Biochemist: The target is an HD domain-containing protein from Alphaproteobacteria.

Target sequence: MTTDRQAAYEAEVLRHWAGQSDGAHDLAHLRRVWRNCQKIARAEGGADLEVLLAAAMFHDVVNLPKNAPNRAEASRLSAEVAVAYLAGTDFPPQKLPAVAHAITAHSFSAGVPPETPEARILQDADRLEALGALGLARMFYVAGALGGGLFDPEDPLAQRRALDDRAFALDHLEVKLFPVAEAMQTAEGRELAQQGAEWMEAFRARLLREIG

Starting minibinder sequence: MSLKFEELNEDQKYVFTLAIKMFLISLSWYKKGKISEEQFKEAVKAYYDDVKSYQNKENPGLAEFFLEVIEELR

Computed backbone of the complex, before any changes:
Amino acid sequence: MTTDRQAAYEAEVLRHWAGQSDGAHDLAHLRRVWRNCQKIARAEGGADLEVLLAAAMFHDVVNLPKNAPNRAEASRLSAEVAVAYLAGTDFPPQKLPAVAHAITAHSFSAGVPPETPEARILQDADRLEALGALGLARMFYVAGALGGGLFDPEDPLAQRRALDDRAFALDHLEVKLFPVAEAMQTAEGRELAQQGAEWMEAFRARLLREIG
Amino acid sequence: MSLKFEELNEDQKYVFTLAIKMFLISLSWYKKGKISEEQFKEAVKAYYDDVKSYQNKENPGLAEFFLEVIEELR
């Protein structure tokens, strides 16, 4: 049942993404987020899996330019796309507002508080993608694309300067990633985020030993 | 009724527009016999409640405005 719906949602999202991104790579992100959602939902209880699946699959269907100032607009447009599609299917129509809310609220910068179990779970599930080994890989990849360095050779931990993750990728752990791990909405989301954060701390400790 | 769409703030315009779209599609399904009258009423109540959650001092009649518009569309 949910597998059939998942395939349909994936196909619809791919139609919206046509030629805009590496669909296989972006689709893998959606599948990992959905896997995270299921893990958190099983531990927390109380979530509607039909709502959660639809919200997870559609949460990034609309992408704005990378440096767009209004992340709330992307989330709202994604919610619009999701409910417009779902309303033409056998999806329960009374659940459409819950899907829209979860998508709209998933972006913390949108300023919409997650007020449902589904919205809280989706926010945590999406943010887990920034942590752990995957998070570190993405952190350095993005830093490279922006022209930043790996770390400050003279002060890798920023003990004698302000943190600056545009200049030094390693600063990003303290600027954003550890704070993200501390700001999870659910108990299970916090547990999973702590595991990712511990791995990232171990990575940094090893890196510091190697660079002297 | 005197409230007009143009008088809504951007958040209210968003939720109102989305609720109208969901209502029209749900109405079409109901007329085609694809959902029951009970399912349709539950859906309309969910849309109304969503719109009502965006009422504020400037537009305290937002939910009533939604009801008036969908009544004209039925």

Structural biologist: All structures and binding effects here are computed, not measured.

Biochemist: What does Y47F+D50T do to the binder in the first trial?

Structural biologist: It is predicted to destabilize the complex greatly relative to the start, our running best. On binder helix 2, Y47 hydrogen bonds to the backbone of target P93 and rests against P93 and P97, while D50 also touches P97. Phenylalanine cannot make that bond, but either substitution could be responsible, and the variant has no reliable pose to inspect.

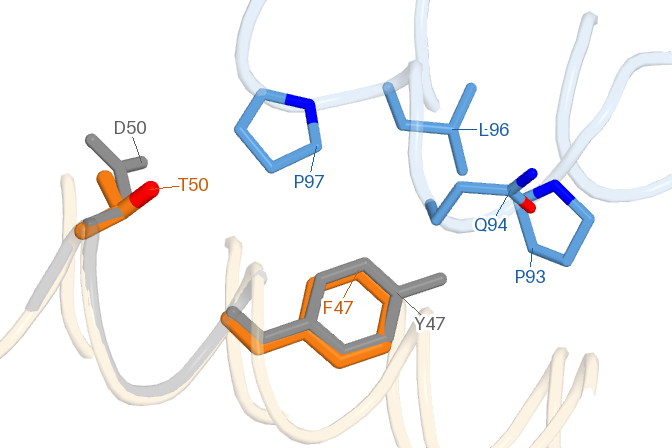
Y47F+D50T overlaid on the earlier pose, with old side chains gray, new ones orange, and target P93, Q94, L96 and P97 blue. Throughout, dashed lines are the polar contacts of just the one model drawn; only those that persist from model to model count as bonds in the text.

Biochemist: How does A43Y fare?

Structural biologist: Strong destabilization is predicted. The binder's A43, also on helix 2, sits against target P93 and Q94. The variant cannot be placed with confidence, but a ring may simply not fit where a methyl group does.

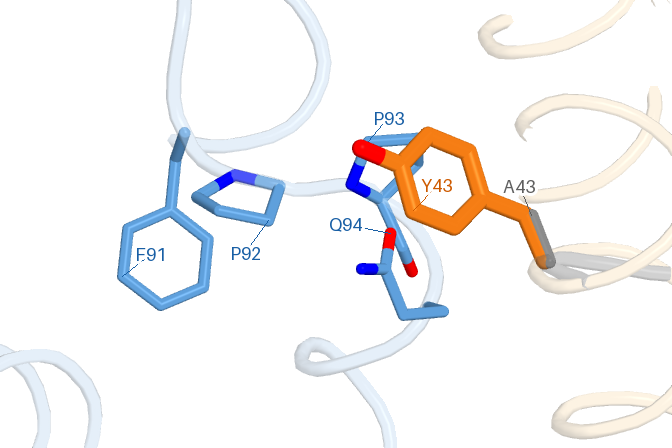
A43Y overlaid on the earlier pose, near target F91, P92, P93 and Q94.

Biochemist: And W29Y, on helix 1?

Structural biologist: That too is predicted to destabilize the complex severely. W29 hydrogen bonds to the backbone of target A87 and lies against G88 and T89. No dependable pose emerges with tyrosine, whose smaller ring probably cannot reproduce the indole's fit.

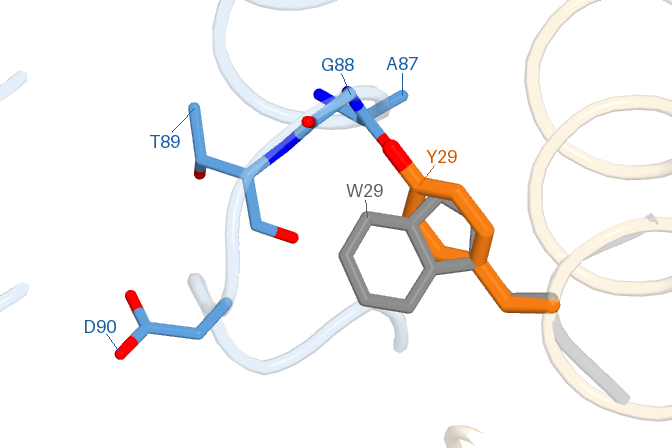
W29Y on the earlier pose, beside target A87, G88, T89 and D90.

Biochemist: What about L18Y?

Structural biologist: The prediction is a far less stable complex. L18, on helix 1, nestles against target E80 and V83. Tyrosine's contacts are uncertain, though I suspect it is too long and rigid for that space.

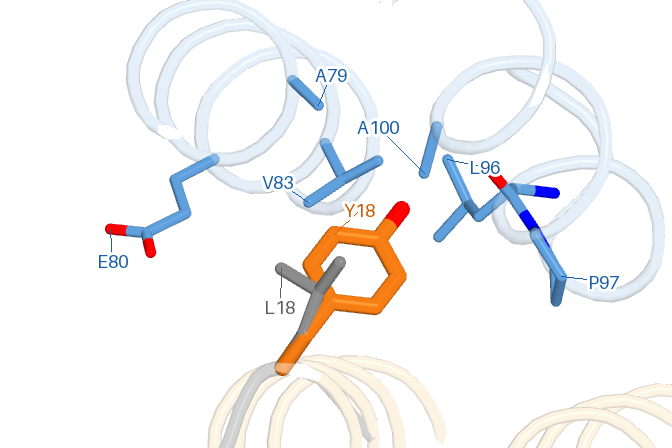
L18Y on the earlier pose, with target residues including E80, V83 and A100.

Biochemist: What happens with M22A?

Structural biologist: It is predicted to destabilize the complex sharply. From helix 1, M22 reaches a nonpolar patch formed by target V83, L96 and P97. Alanine gives no convincing pose, presumably because it is too short to fill that patch.

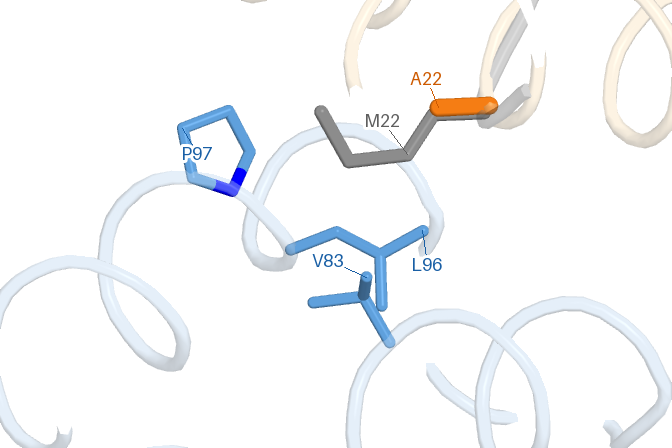
M22A on the earlier pose, facing target V83, L96 and P97.

Biochemist: Back at binder position 43, how does A43D do?

Structural biologist: A large destabilization is expected, with no trustworthy pose. Where alanine meets target P93 and Q94, aspartate would add bulk and a charge that is costly to shield from water.

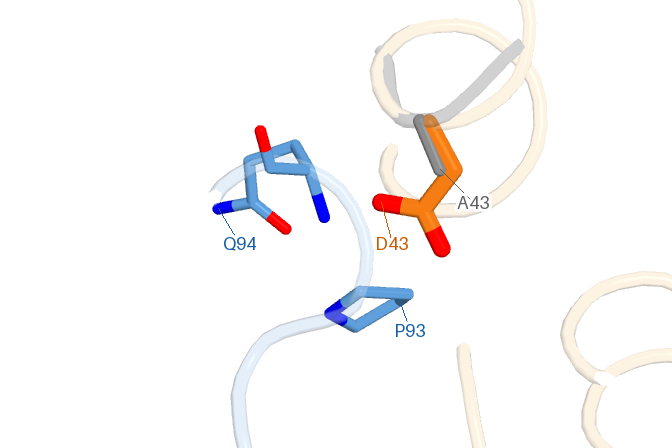
A43D on the earlier pose, next to target P93 and Q94.

Biochemist: And A43H?

Structural biologist: Histidine is likewise predicted to destabilize the complex greatly, and its placement is unresolved. Three chemically different replacements all fare poorly, which suggests that room beside target P93 and Q94 is the shared problem.

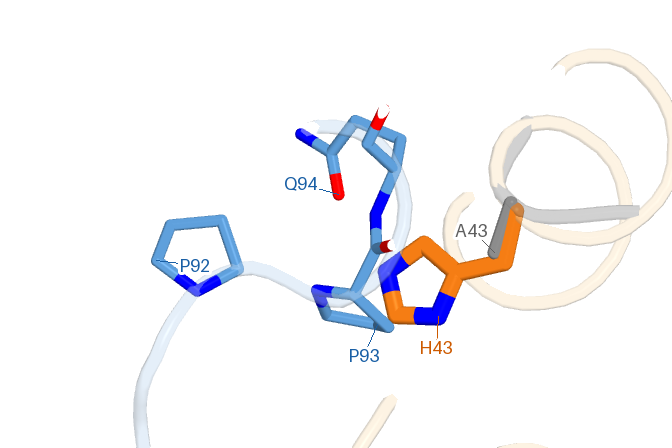
A43H on the earlier pose, by target P92, P93 and Q94.

Biochemist: What comes of Y14F+Y47R?

Structural biologist: Together they are predicted to destabilize the complex heavily. Y14, on helix 1, leans on target R76 and hydrogen bonds to its backbone and to T104. Phenylalanine lacks the hydroxyl for those bonds, while arginine replaces the ring lying on target P93 and P97 with a flexible, charged chain. There is no reliable pose, and this trial cannot separate the two effects.

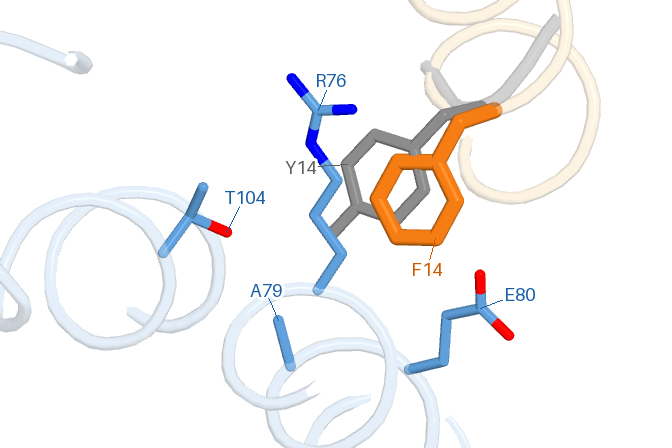
Y14F from the paired variant, overlaid on the earlier pose near target R76, A79, E80 and T104.

Biochemist: How about I25Q+Y47N?

Structural biologist: The modelled complex is much less stable, so the start remains the running best. I25, on helix 1, touches target A87, and Y47 covers the two target prolines. The new contacts are unclear. Losing the ring is a plausible cause, but glutamine could contribute.

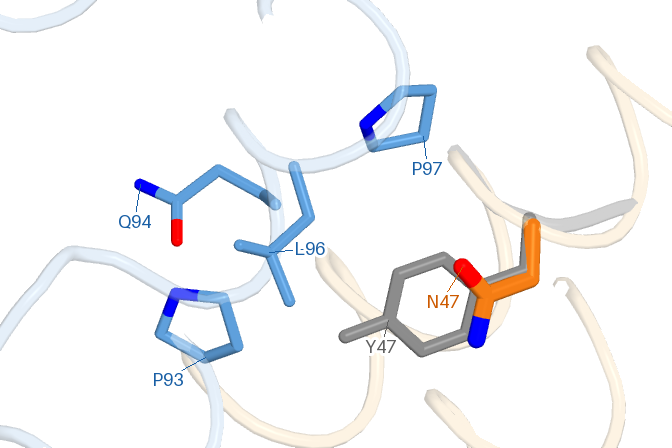
Y47N on the earlier pose, with target P93, Q94, L96 and P97.

Biochemist: What does Y14F do alone?

Structural biologist: It is predicted to stabilize the complex, and the variant becomes the running best. F14 gives up both hydrogen bonds, stays against target R76 and gains contact with E80. Elsewhere, binder E42 now meets target Q94. Perhaps the ring settles better along the aliphatic parts of R76 and E80 without a hydroxyl to accommodate. This also points to Y47R as the likely problem in the earlier pair.

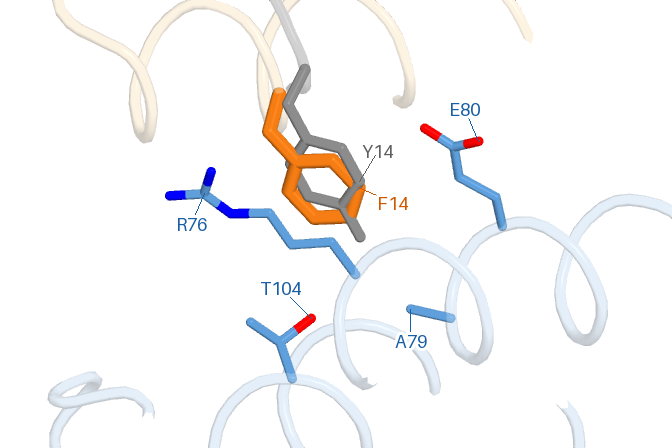
Y14F among target R76, A79, E80 and T104.

Biochemist: With F14 carried forward, what does I25N do?

Structural biologist: A large stabilization is predicted, so N25 joins the running best. Isoleucine only rests against target A87, whereas asparagine keeps that contact and hydrogen bonds to the A87 backbone. Binder W29 loses its own bond to that backbone, so one bond replaces another. The short amide may be the better partner for this polar spot at the end of a target helix.

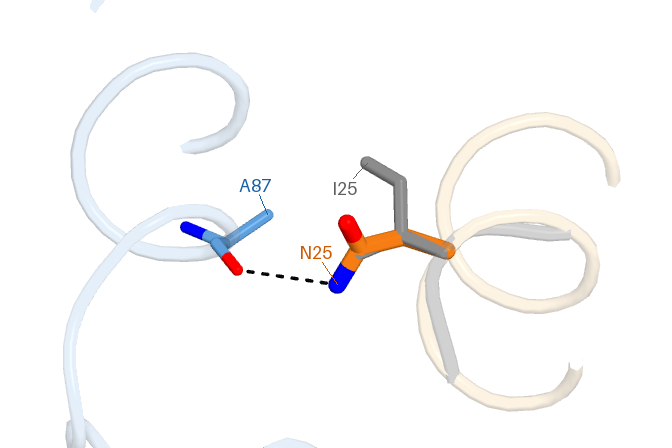
I25N beside target A87.

Biochemist: And L18I+N25L on that background?

Structural biologist: This pair is predicted to destabilize the complex severely, leaving no dependable pose. Leucine at 25 cannot make asparagine's bond to target A87, and isoleucine's branch near the backbone may spoil the fit of position 18 against E80 and V83. Neither substitution is isolated.

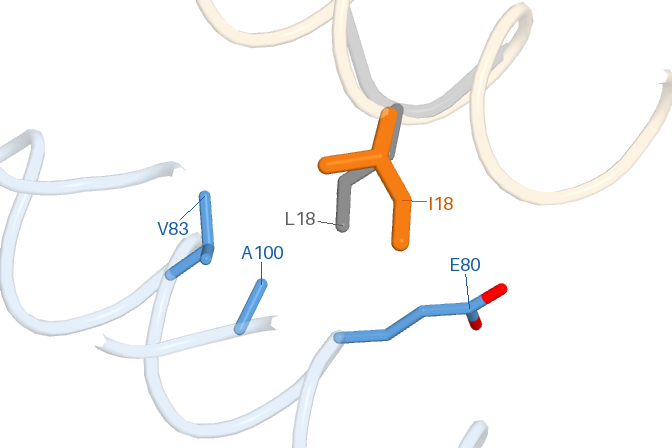
L18I on the earlier pose, near target E80, V83 and A100.

Biochemist: What is the outcome of D50Y+Y54G?

Structural biologist: They are predicted to stabilize the complex, and both enter the running best. Y50 contacts target P97, as aspartate does, and an aromatic face plausibly suits proline better than a carboxylate. Further along helix 2, Y54 only grazes target H101, and glycine makes no persistent contact. Since they change together, neither can take the credit alone.

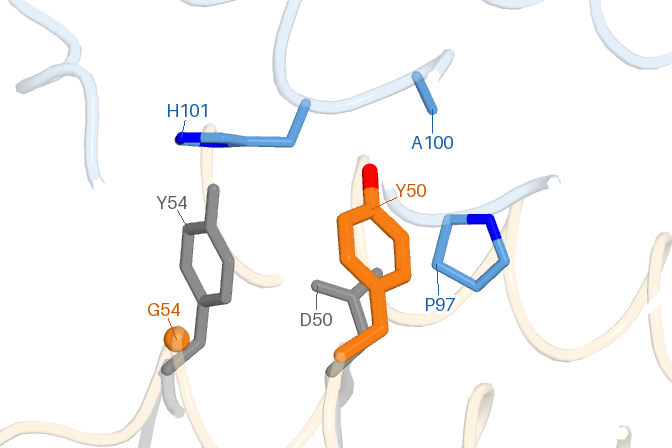
D50Y+Y54G with target P97, A100 and H101.

Biochemist: How does M22V+S26M compare?

Structural biologist: Against the running best, it is predicted to be strongly destabilizing. Valine probably lacks methionine's reach across target V83, L96 and P97, consistent with M22A. S26, on helix 1, just brushes target P93, so methionine there might crowd the interface. The variant cannot be positioned reliably, and either could matter.

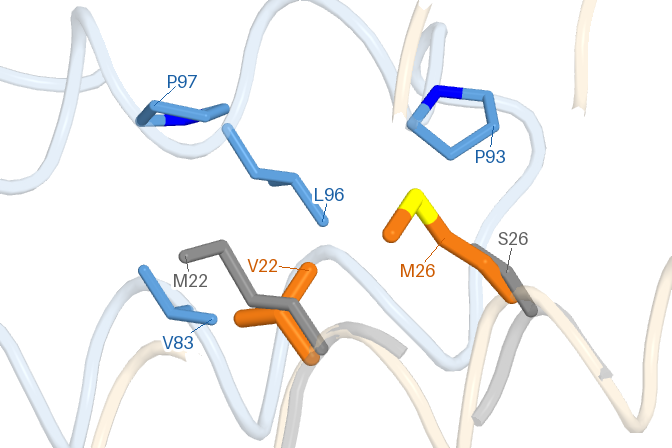
M22V+S26M on the earlier pose, facing target V83, P93, L96 and P97.

Biochemist: What about A46V?

Structural biologist: It is predicted to destabilize the complex, though less drastically. A46, on helix 2, touches target Q94. Valine keeps that contact and adds P97, but binder W29 loses contact with target G88. The extra bulk may shift the binder enough to cost more than it gains.

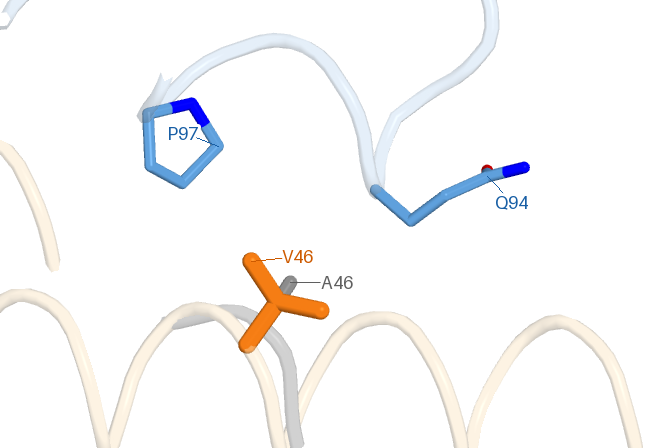
A46V next to target Q94 and P97.

Biochemist: And Y50I?

Structural biologist: Isoleucine is predicted to destabilize the complex greatly. Y50 lies against target P97, whereas I50 yields no credible pose. Aspartate is tolerated here in earlier designs, so losing the ring may not be the whole explanation. Branching near the backbone may fit poorly, a feature shared by threonine in the first trial.

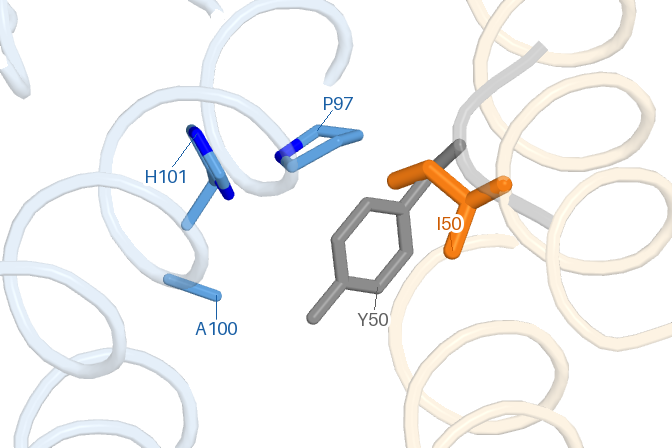
Y50I on the earlier pose, by target P97, A100 and H101.

Biochemist: Which design ranks best overall?

Structural biologist: The one carrying Y14F+I25N+D50Y+Y54G. It is predicted to form a far more stable complex than the start, with a confidently modelled interface.

Its sequence: MSLKFEELNEDQKFVFTLAIKMFLNSLSWYKKGKISEEQFKEAVKAYYDYVKSGQNKENPGLAEFFLEVIEELR

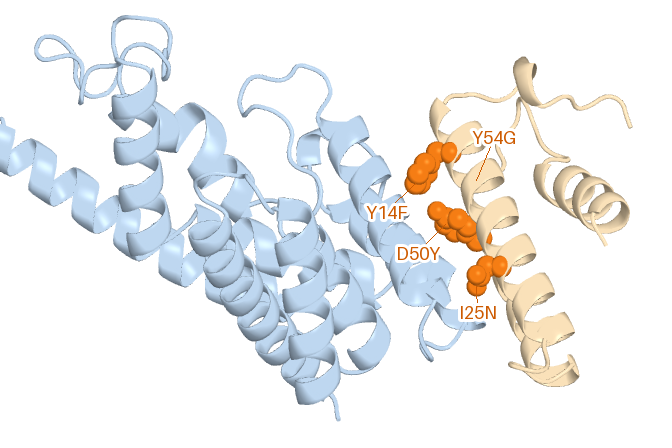
The whole final complex, with the target pale blue, the binder pale orange and the side chains that differ from the start as orange spheres.

Biochemist: So what does this target want from a binder?

Structural biologist: On binder helix 1, the predictions favor phenylalanine at 14 against target R76, E80 and T104, leucine at 18 against V83, and a long, nonpolar methionine at 22 across V83, L96 and P97. They favor asparagine at 25 for bonding to the target's A87 backbone, and tryptophan at 29 over G88 and T89. Binder D11 forms a salt bridge with target R76, though no trial tests it.

On helix 2, they favor small alanines at 43 and 46 beside target Q94, and tyrosines at 47 and 50 over the target prolines. The evidence for Y47 comes only from paired substitutions, and the contribution of binder G54 is unresolved. They disfavor extra bulk at 18, 43 or 46, a shorter side chain at 22, tyrosine at 29 and isoleucine at 50.